Scientist: The target is HypA, a hydrogenase maturation factor from Clostridium. Its sequence is MHETAVICEVVDIVLKTAKDNFLEKITKVILHIGEFSCIQEDQLKFSYKIISKDTLLEGSDLIIEWVKPLAYCSHCNETFPVSFTHKECPICHKVSEKIVSGYDTYVYSIEGD

The starting minibinder is NNRARLGIPYSGEEAQRIALKIKRRIEREQPELDLSKMSEEELRKIFKKYFIEEVEFDEDLFQQAFVLFLFFVGPYQ

Co-folded model of the target and the binder:
């Protein structure tokens, strides 16, 4: 499952970071998830609850912050935010076929003791 | 705070390349179609037909590539 694989990787990253920083408990993990990533929030949180059990992450809050996709305008050499309803470069009004971000997921921050 | 980027087997870059390749292939092979005026259901069917010719079917890769395809063909409804 896509969401399960993502969470396994998140948990691995957070546990390594906690060990490297001598944290004994994690209280919050903030993920940045691209709007174009096709991740289902409920499935992701469900997987997190299961996989975090019996780890330093158990009982922690998984916070999801959605990231607006950015496209690259080759005519203006600029990146600009896009959505299904706002696709045009704000400078030249052309539509870009190069999405440069907003389809990946990453661990933005962790908090713990 | 620590930030790390996840490596996922079907990255957005690969999904984007597939979506554009299929868009261009449909435009070349069926130039009479106006993709911007087709329904999402119609677009899904034609996209899937071309998708299974390009790569081994994977539901996660298909969903990612299809979302990007919808973005690029862009019905303004």

Where does it sit?

Colleague: Its opening loop lies between the target's first helix and the strand from Thr105 to Tyr108. Its first helix meets target Glu97 and Ile99, and its third covers a hydrophobic patch around target Phe36 and Phe84. All structures and outcomes here are computed predictions, not assay results.

Scientist: Call the best design so far the parent. Imagine a binder differing from it only by R5K and Y76S. How does its affinity compare?

Colleague: Predicted affinity is higher, so this becomes the parent. Binder Lys5 keeps arginine's salt bridge to target Asp104 and its packing against Tyr106. Binder Ser76 only grazes target Lys87, where tyrosine rests before the mutation. These contacts don't explain the gain.

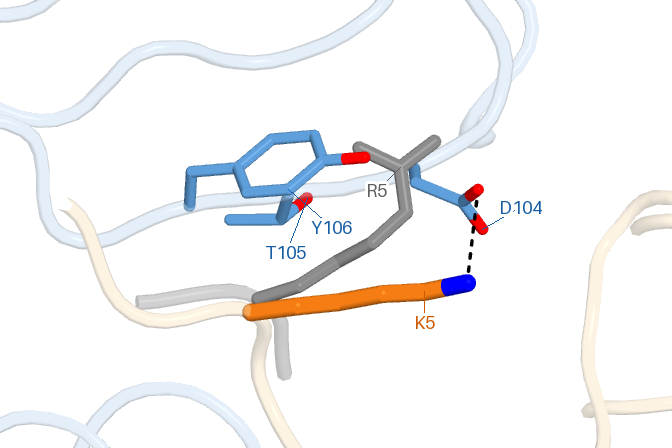
R5K beside target Asp104, Thr105 and Tyr106, with the old side chain gray, the new one orange and target residues blue. Throughout, dashed lines are the polar contacts of just the one model drawn; the text counts only contacts that most of the models share.

Scientist: Do K5W and I8V reduce binding?

Colleague: Yes, predicted binding falls, and the parent stays. Tryptophan still lies against target Asp104 and Tyr106 but cannot form the salt bridge, a plausible cost. Binder position 8 makes little contact either way.

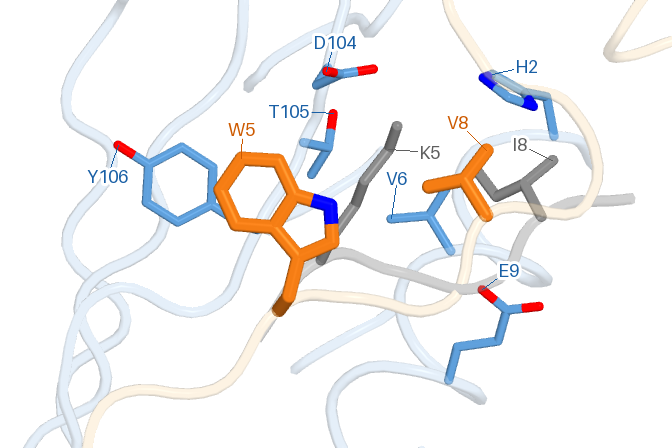
K5W and I8V with target Val6, Glu9, Asp104 and Tyr106.

Scientist: Say what L20Y and Q77E do to the interaction.

Colleague: They loosen it in the model, so neither is kept. Binder Tyr20, in the first helix, adds a hydrogen bond to target Glu97, but binder Arg24 loses its salt bridge there, perhaps a poor trade. Binder position 77, at the end of the tail, remains peripheral.

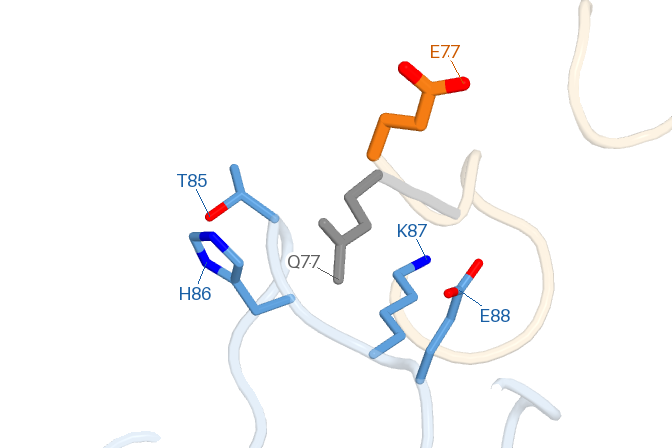
Q77E near target Thr85, His86, Lys87 and Glu88.

Scientist: Would R3E with L6M be a gain or a loss?

Colleague: Neither, by prediction, and the parent stands. Binder Glu3 gives up arginine's packing against target Tyr106. Methionine reaches target Val107 but loses leucine's contacts with Val6, Glu9 and Val10, and the backbone hydrogen bond to Thr105. Why those losses are tolerated is unclear.

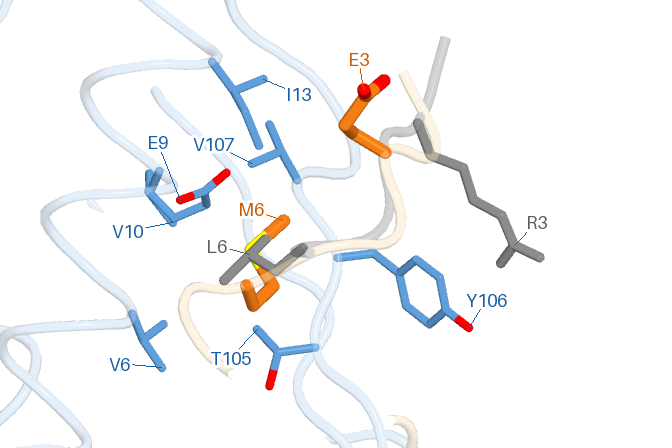
L6M and R3E with target Val6, Glu9, Val10, Ile13 and Thr105 through Val107.

Scientist: Is A4L with L68D an upgrade?

Colleague: No, a large predicted downgrade, and it is dropped. The variant cannot be placed reliably. In the parent, binder Ala4 touches target Ile13, and binder Leu68, in the third helix, rests on target Phe36. Burying aspartate against that ring is probably costly, though either mutation could be responsible.

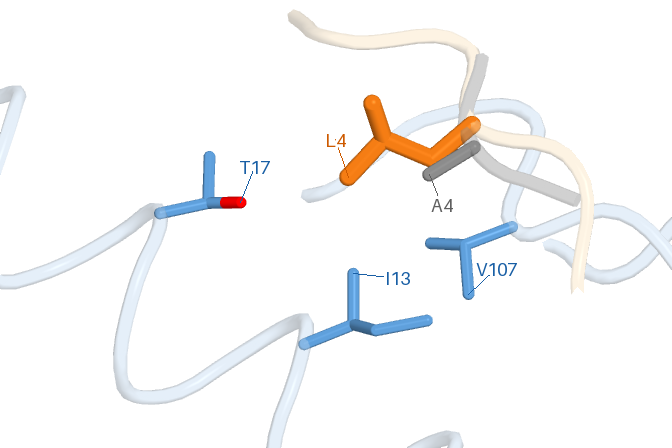
A4L with target Ile13, Thr17 and Val107.

Scientist: How does the L20G, F71Y variant stack up against the parent?

Colleague: Behind it in predicted binding, so the parent remains. Binder Tyr71 preserves phenylalanine's contacts, including target Phe36 and Phe84. Glycine loses leucine's packing against target Glu97, while binder Arg24 loses its salt bridge and binder Phe72 leaves target Ile99. That thinning may explain the drop.

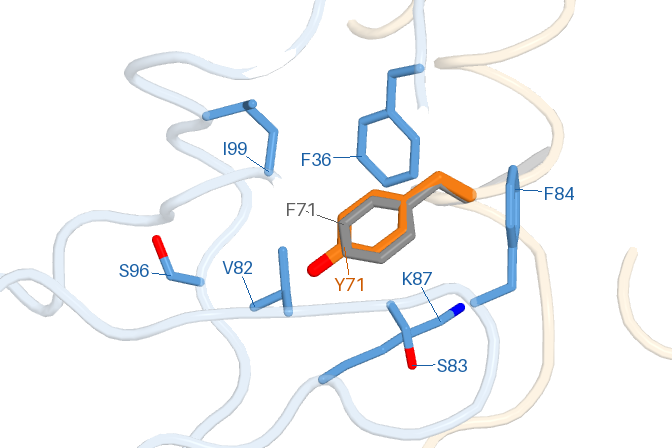
F71Y among target Phe36, Val82, Phe84, Lys87 and Ile99.

Scientist: Suppose the only mutations are N2Y and G12L. How does affinity compare?

Colleague: It is predicted to be lower, and both are set aside. Each adds contact where there is little: binder Tyr2 with target Thr17 and the Ser109 backbone, binder Leu12 with target Tyr103. But binder Val67 loses target Phe84, so the additions may disturb the fit elsewhere.

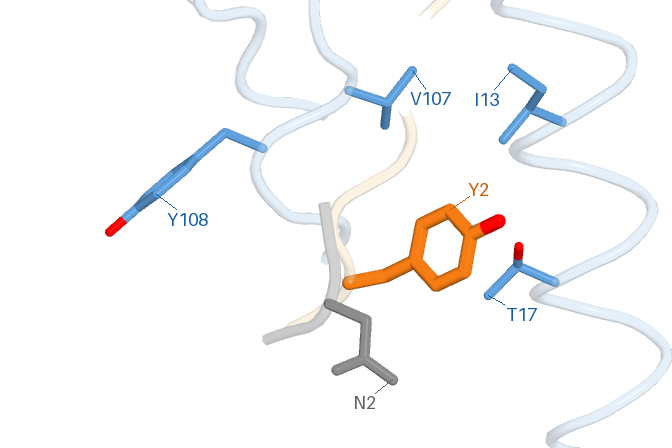
N2Y with target Ile13, Thr17, Val107 and Tyr108.

Scientist: Does S76N alone reduce binding?

Colleague: No, computed binding holds, and the parent is unchanged. Asparagine settles against target Val95, which serine only brushes, and binder Gln77 picks up target Thr85. These contacts seem to add little.

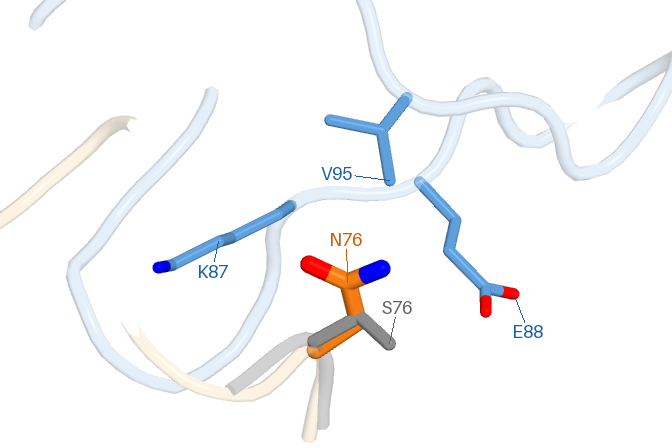
S76N near target Lys87, Glu88 and Val95.

Scientist: What do G12W and F71E do to the interaction?

Colleague: They loosen it greatly in the prediction, leaving no dependable bound structure, and are discarded. The parent's Phe71 nestles among target Phe36, Val82, Phe84 and Ile99, where a carboxylate would shed water with little compensation. Tryptophan's bulk near target Tyr103 could also contribute.

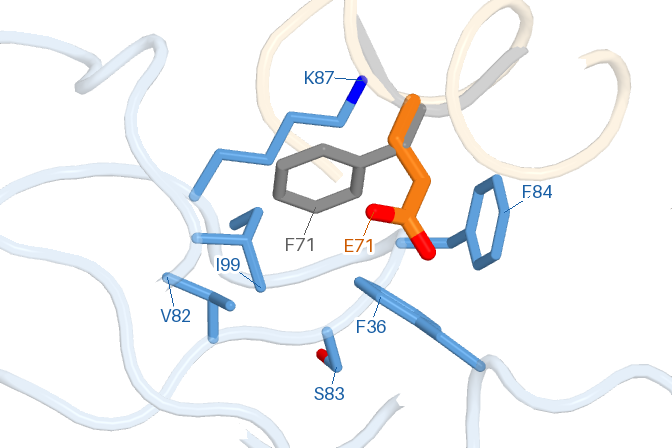
F71E laid onto the parent's pose, with target Phe36, Val82, Phe84 and Ile99.

Scientist: Are E13I and L20K together a gain or a loss?

Colleague: A predicted loss, so neither carries forward. Binder Ile13 loses most of glutamate's contact with target Tyr103. Binder Lys20 still touches target Glu97 and hydrogen-bonds to its backbone, but forms no salt bridge. Placing opposite charges nearby doesn't ensure that they pair.

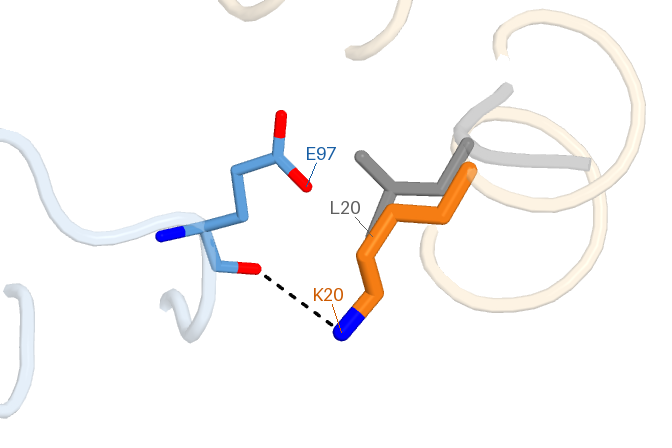
L20K beside target Glu97.

Scientist: Is the round with I8Y and R24H an upgrade?

Colleague: Yes, a predicted upgrade, and the new parent. Where isoleucine hardly reaches the target helix, binder Tyr8 lies against target Ala5 and makes a backbone hydrogen bond to Glu9. Binder His24 replaces the salt bridge to target Glu97 with a hydrogen bond. Better loop anchoring may help, but the two effects aren't separated.

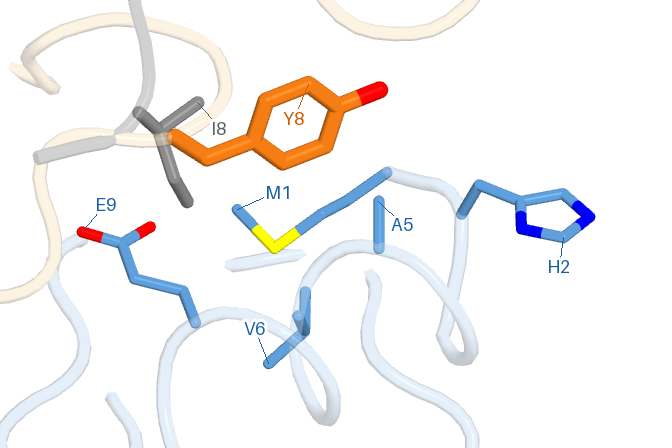
I8Y with target His2, Ala5, Val6 and Glu9.

Scientist: How does G74L with S76N stack up?

Colleague: Ahead in predicted binding, and both are kept. Binder Leu74 retains glycine's backbone hydrogen bond to target Lys87. Binder Asn76 now touches target Thr85 and bonds to the Lys87 backbone, while binder Gln77 pairs backbones with target Phe84, although binder Pro75 loses its bond to target Lys87. Since S76N alone is neutral in an earlier parent, leucine may help reshape the tail.

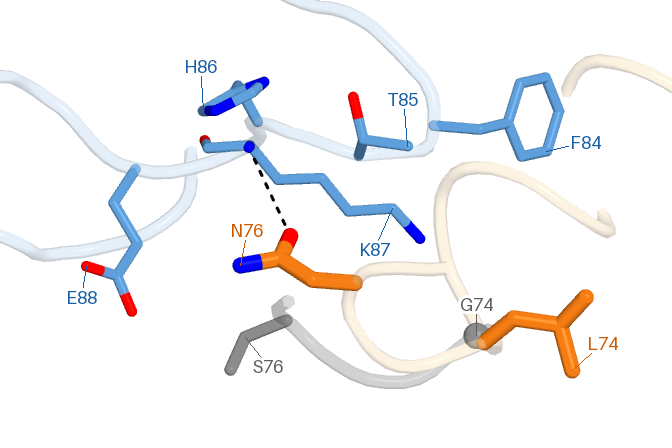
S76N and G74L with target Phe84 through Glu88, the old binder laid onto the new pose.

Scientist: Imagine this parent with D60Y and F71K. Where does affinity land?

Colleague: Far lower by prediction, so the parent stays. No trustworthy placement emerges. The mutations remove binder Asp60, which hydrogen-bonds to target His2, and again put a charge where binder Phe71 fills the hydrophobic patch. The latter looks the likelier cause, but isn't isolated.

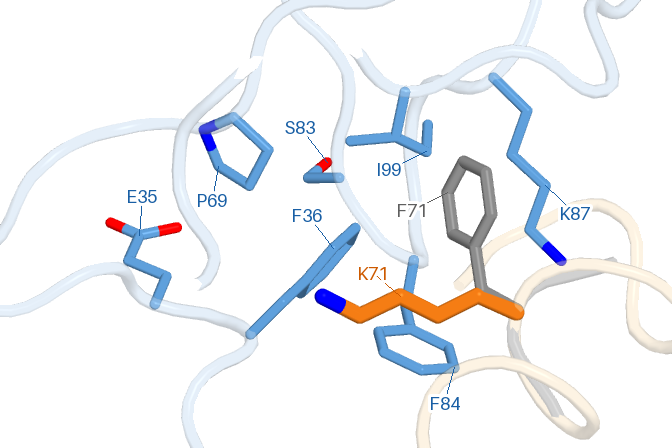
F71K laid onto the parent's pose, with target Phe36, Phe84, Lys87 and Ile99.

Scientist: Do A4Y and G12S reduce binding?

Colleague: Yes, sharply in the model, and neither is retained. Tyrosine loses alanine's packing against target Ile13 and its backbone pairing with Val107, suggesting that the ring doesn't fit. Serine trades glycine's hydrogen bond to target Asp104 for one to the Tyr103 backbone, which binder Gln64 no longer bonds to.

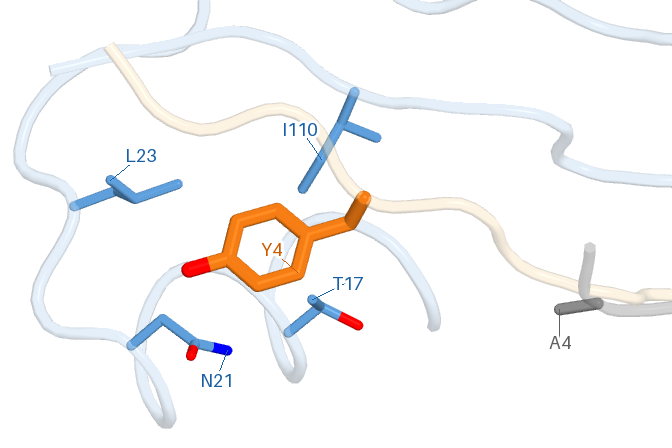
A4Y with target Thr17, Asn21, Leu23 and Ile110, the old binder laid onto the new pose.

Scientist: Say what Y8S and E13G do to the interaction.

Colleague: They loosen the modelled interaction, so the parent is unchanged. Binder Ser8 has no lasting hold on the target, giving up tyrosine's contact with Ala5 and the backbone hydrogen bond to Glu9. Nearby, binder Leu6 slips off target Val6 and Tyr106, which suggests a less securely seated opening loop. Binder position 13 only skims target Tyr103 either way, though glycine could also destabilize the binder's first helix.

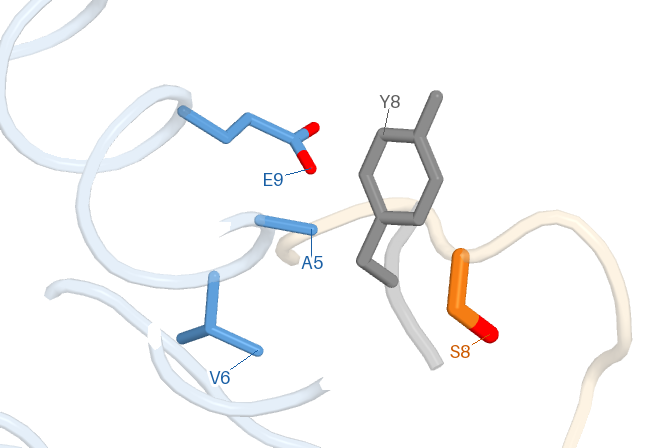
Y8S with target Ala5, Val6 and Glu9.

Scientist: Would V67F be a gain or a loss?

Colleague: A predicted gain, and it joins the parent. In the binder's third helix, phenylalanine keeps valine's contacts with target Cys38 and Phe84 and also reaches Phe36. The large ring probably fills the hydrophobic patch better, outweighing some lost contact with target His2. Here a single mutation earns the credit.

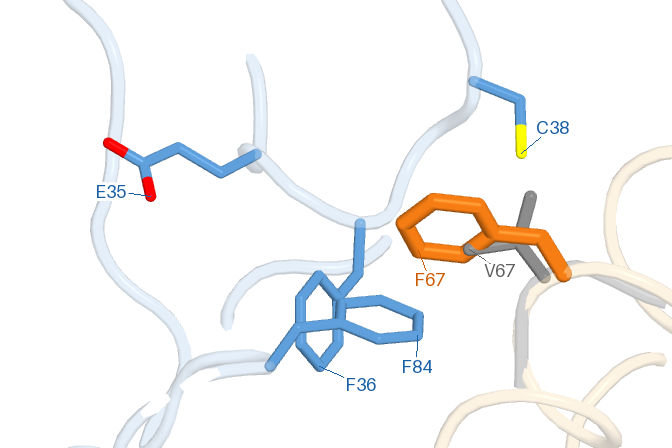
V67F with target Glu35, Phe36, Cys38 and Phe84.

Scientist: Is A4I with L74W an upgrade?

Colleague: No, more of a sidegrade in predicted binding, and neither is kept. Binder Ile4 preserves alanine's contact with target Ile13 and its backbone pairing with Val107, so this position seems to accept some extra bulk. Binder Trp74 keeps the backbone hydrogen bond to target Lys87 and leans on target Phe84, but binder Asn76 comes away from target Thr85. Those changes may cancel.

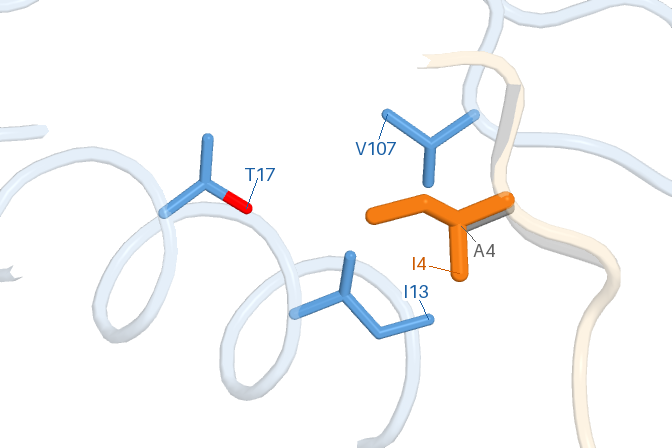
A4I with target Ile13, Thr17 and Val107.

Scientist: How does the R3Y variant stack up against the parent?

Colleague: Roughly level in computed binding, so the parent stands. Binder Arg3 lies across target Tyr106 and Tyr108, whereas tyrosine meets only Tyr108. Together with the round containing R3E, this suggests that little depends on that side chain.

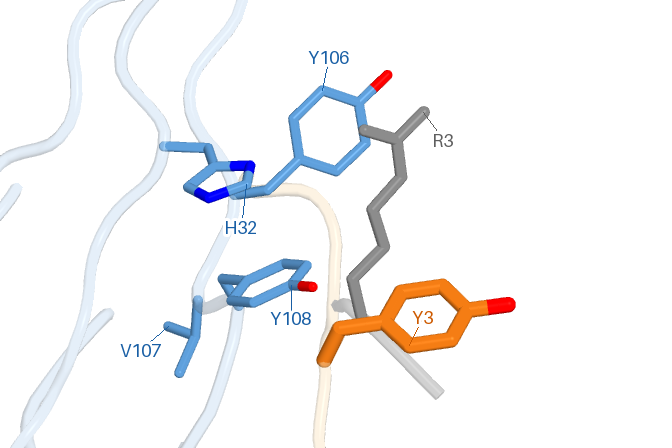
R3Y with target His32, Tyr106, Val107 and Tyr108.

Scientist: Which design is best overall?

Colleague: The parent that includes V67F. It differs from the start by R5K, I8Y, R24H, V67F, G74L and Y76N, is predicted to bind far better, and has a confidently modelled interface. Its sequence is NNRAKLGYPYSGEEAQRIALKIKHRIEREQPELDLSKMSEEELRKIFKKYFIEEVEFDEDLFQQAFFLFLFFVLPNQ

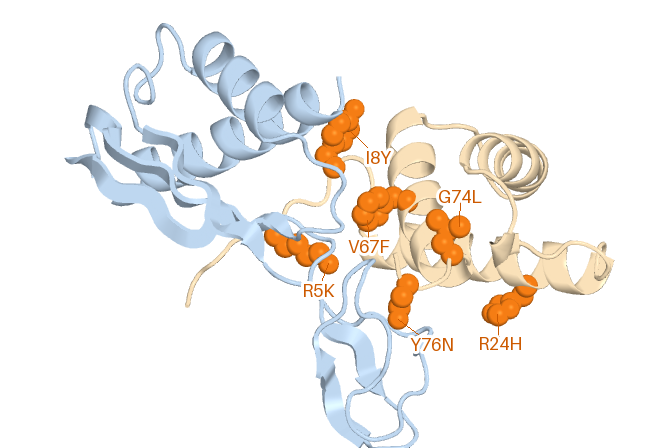
The whole final complex, with the target pale blue, the binder pale orange and the side chains that differ from the start as orange spheres.

Scientist: So what does this target want from a binder?

Colleague: The predictions favor a hydrophobic third helix over target Phe36 and Phe84, with aromatic rings at binder positions 67 and 71 and leucine at 68. Charge at 68 or 71 looks worth avoiding: every such variant is predicted to bind far worse, though each carries a second mutation.

In the opening loop, they favor alanine or isoleucine at binder position 4, keeping the backbone paired with target Val107, a positive charge at 5 for target Asp104, leucine or methionine at 6, and tyrosine at 8 beside the target's first helix. Variants with leucine or tyrosine at 4 fare badly, again with other mutations alongside.

In the binder's first helix, the favored design keeps Gly12 and Leu20, with Lys23 and His24 bonding to target Glu97. Every round that replaces that glycine or leucine falls behind. In the tail, the predictions favor binder Leu74 and Asn76 together, with hydrogen bonds along the target loop from Phe84 to Lys87. Throughout, a new contact seems worth little if it unsettles these anchors.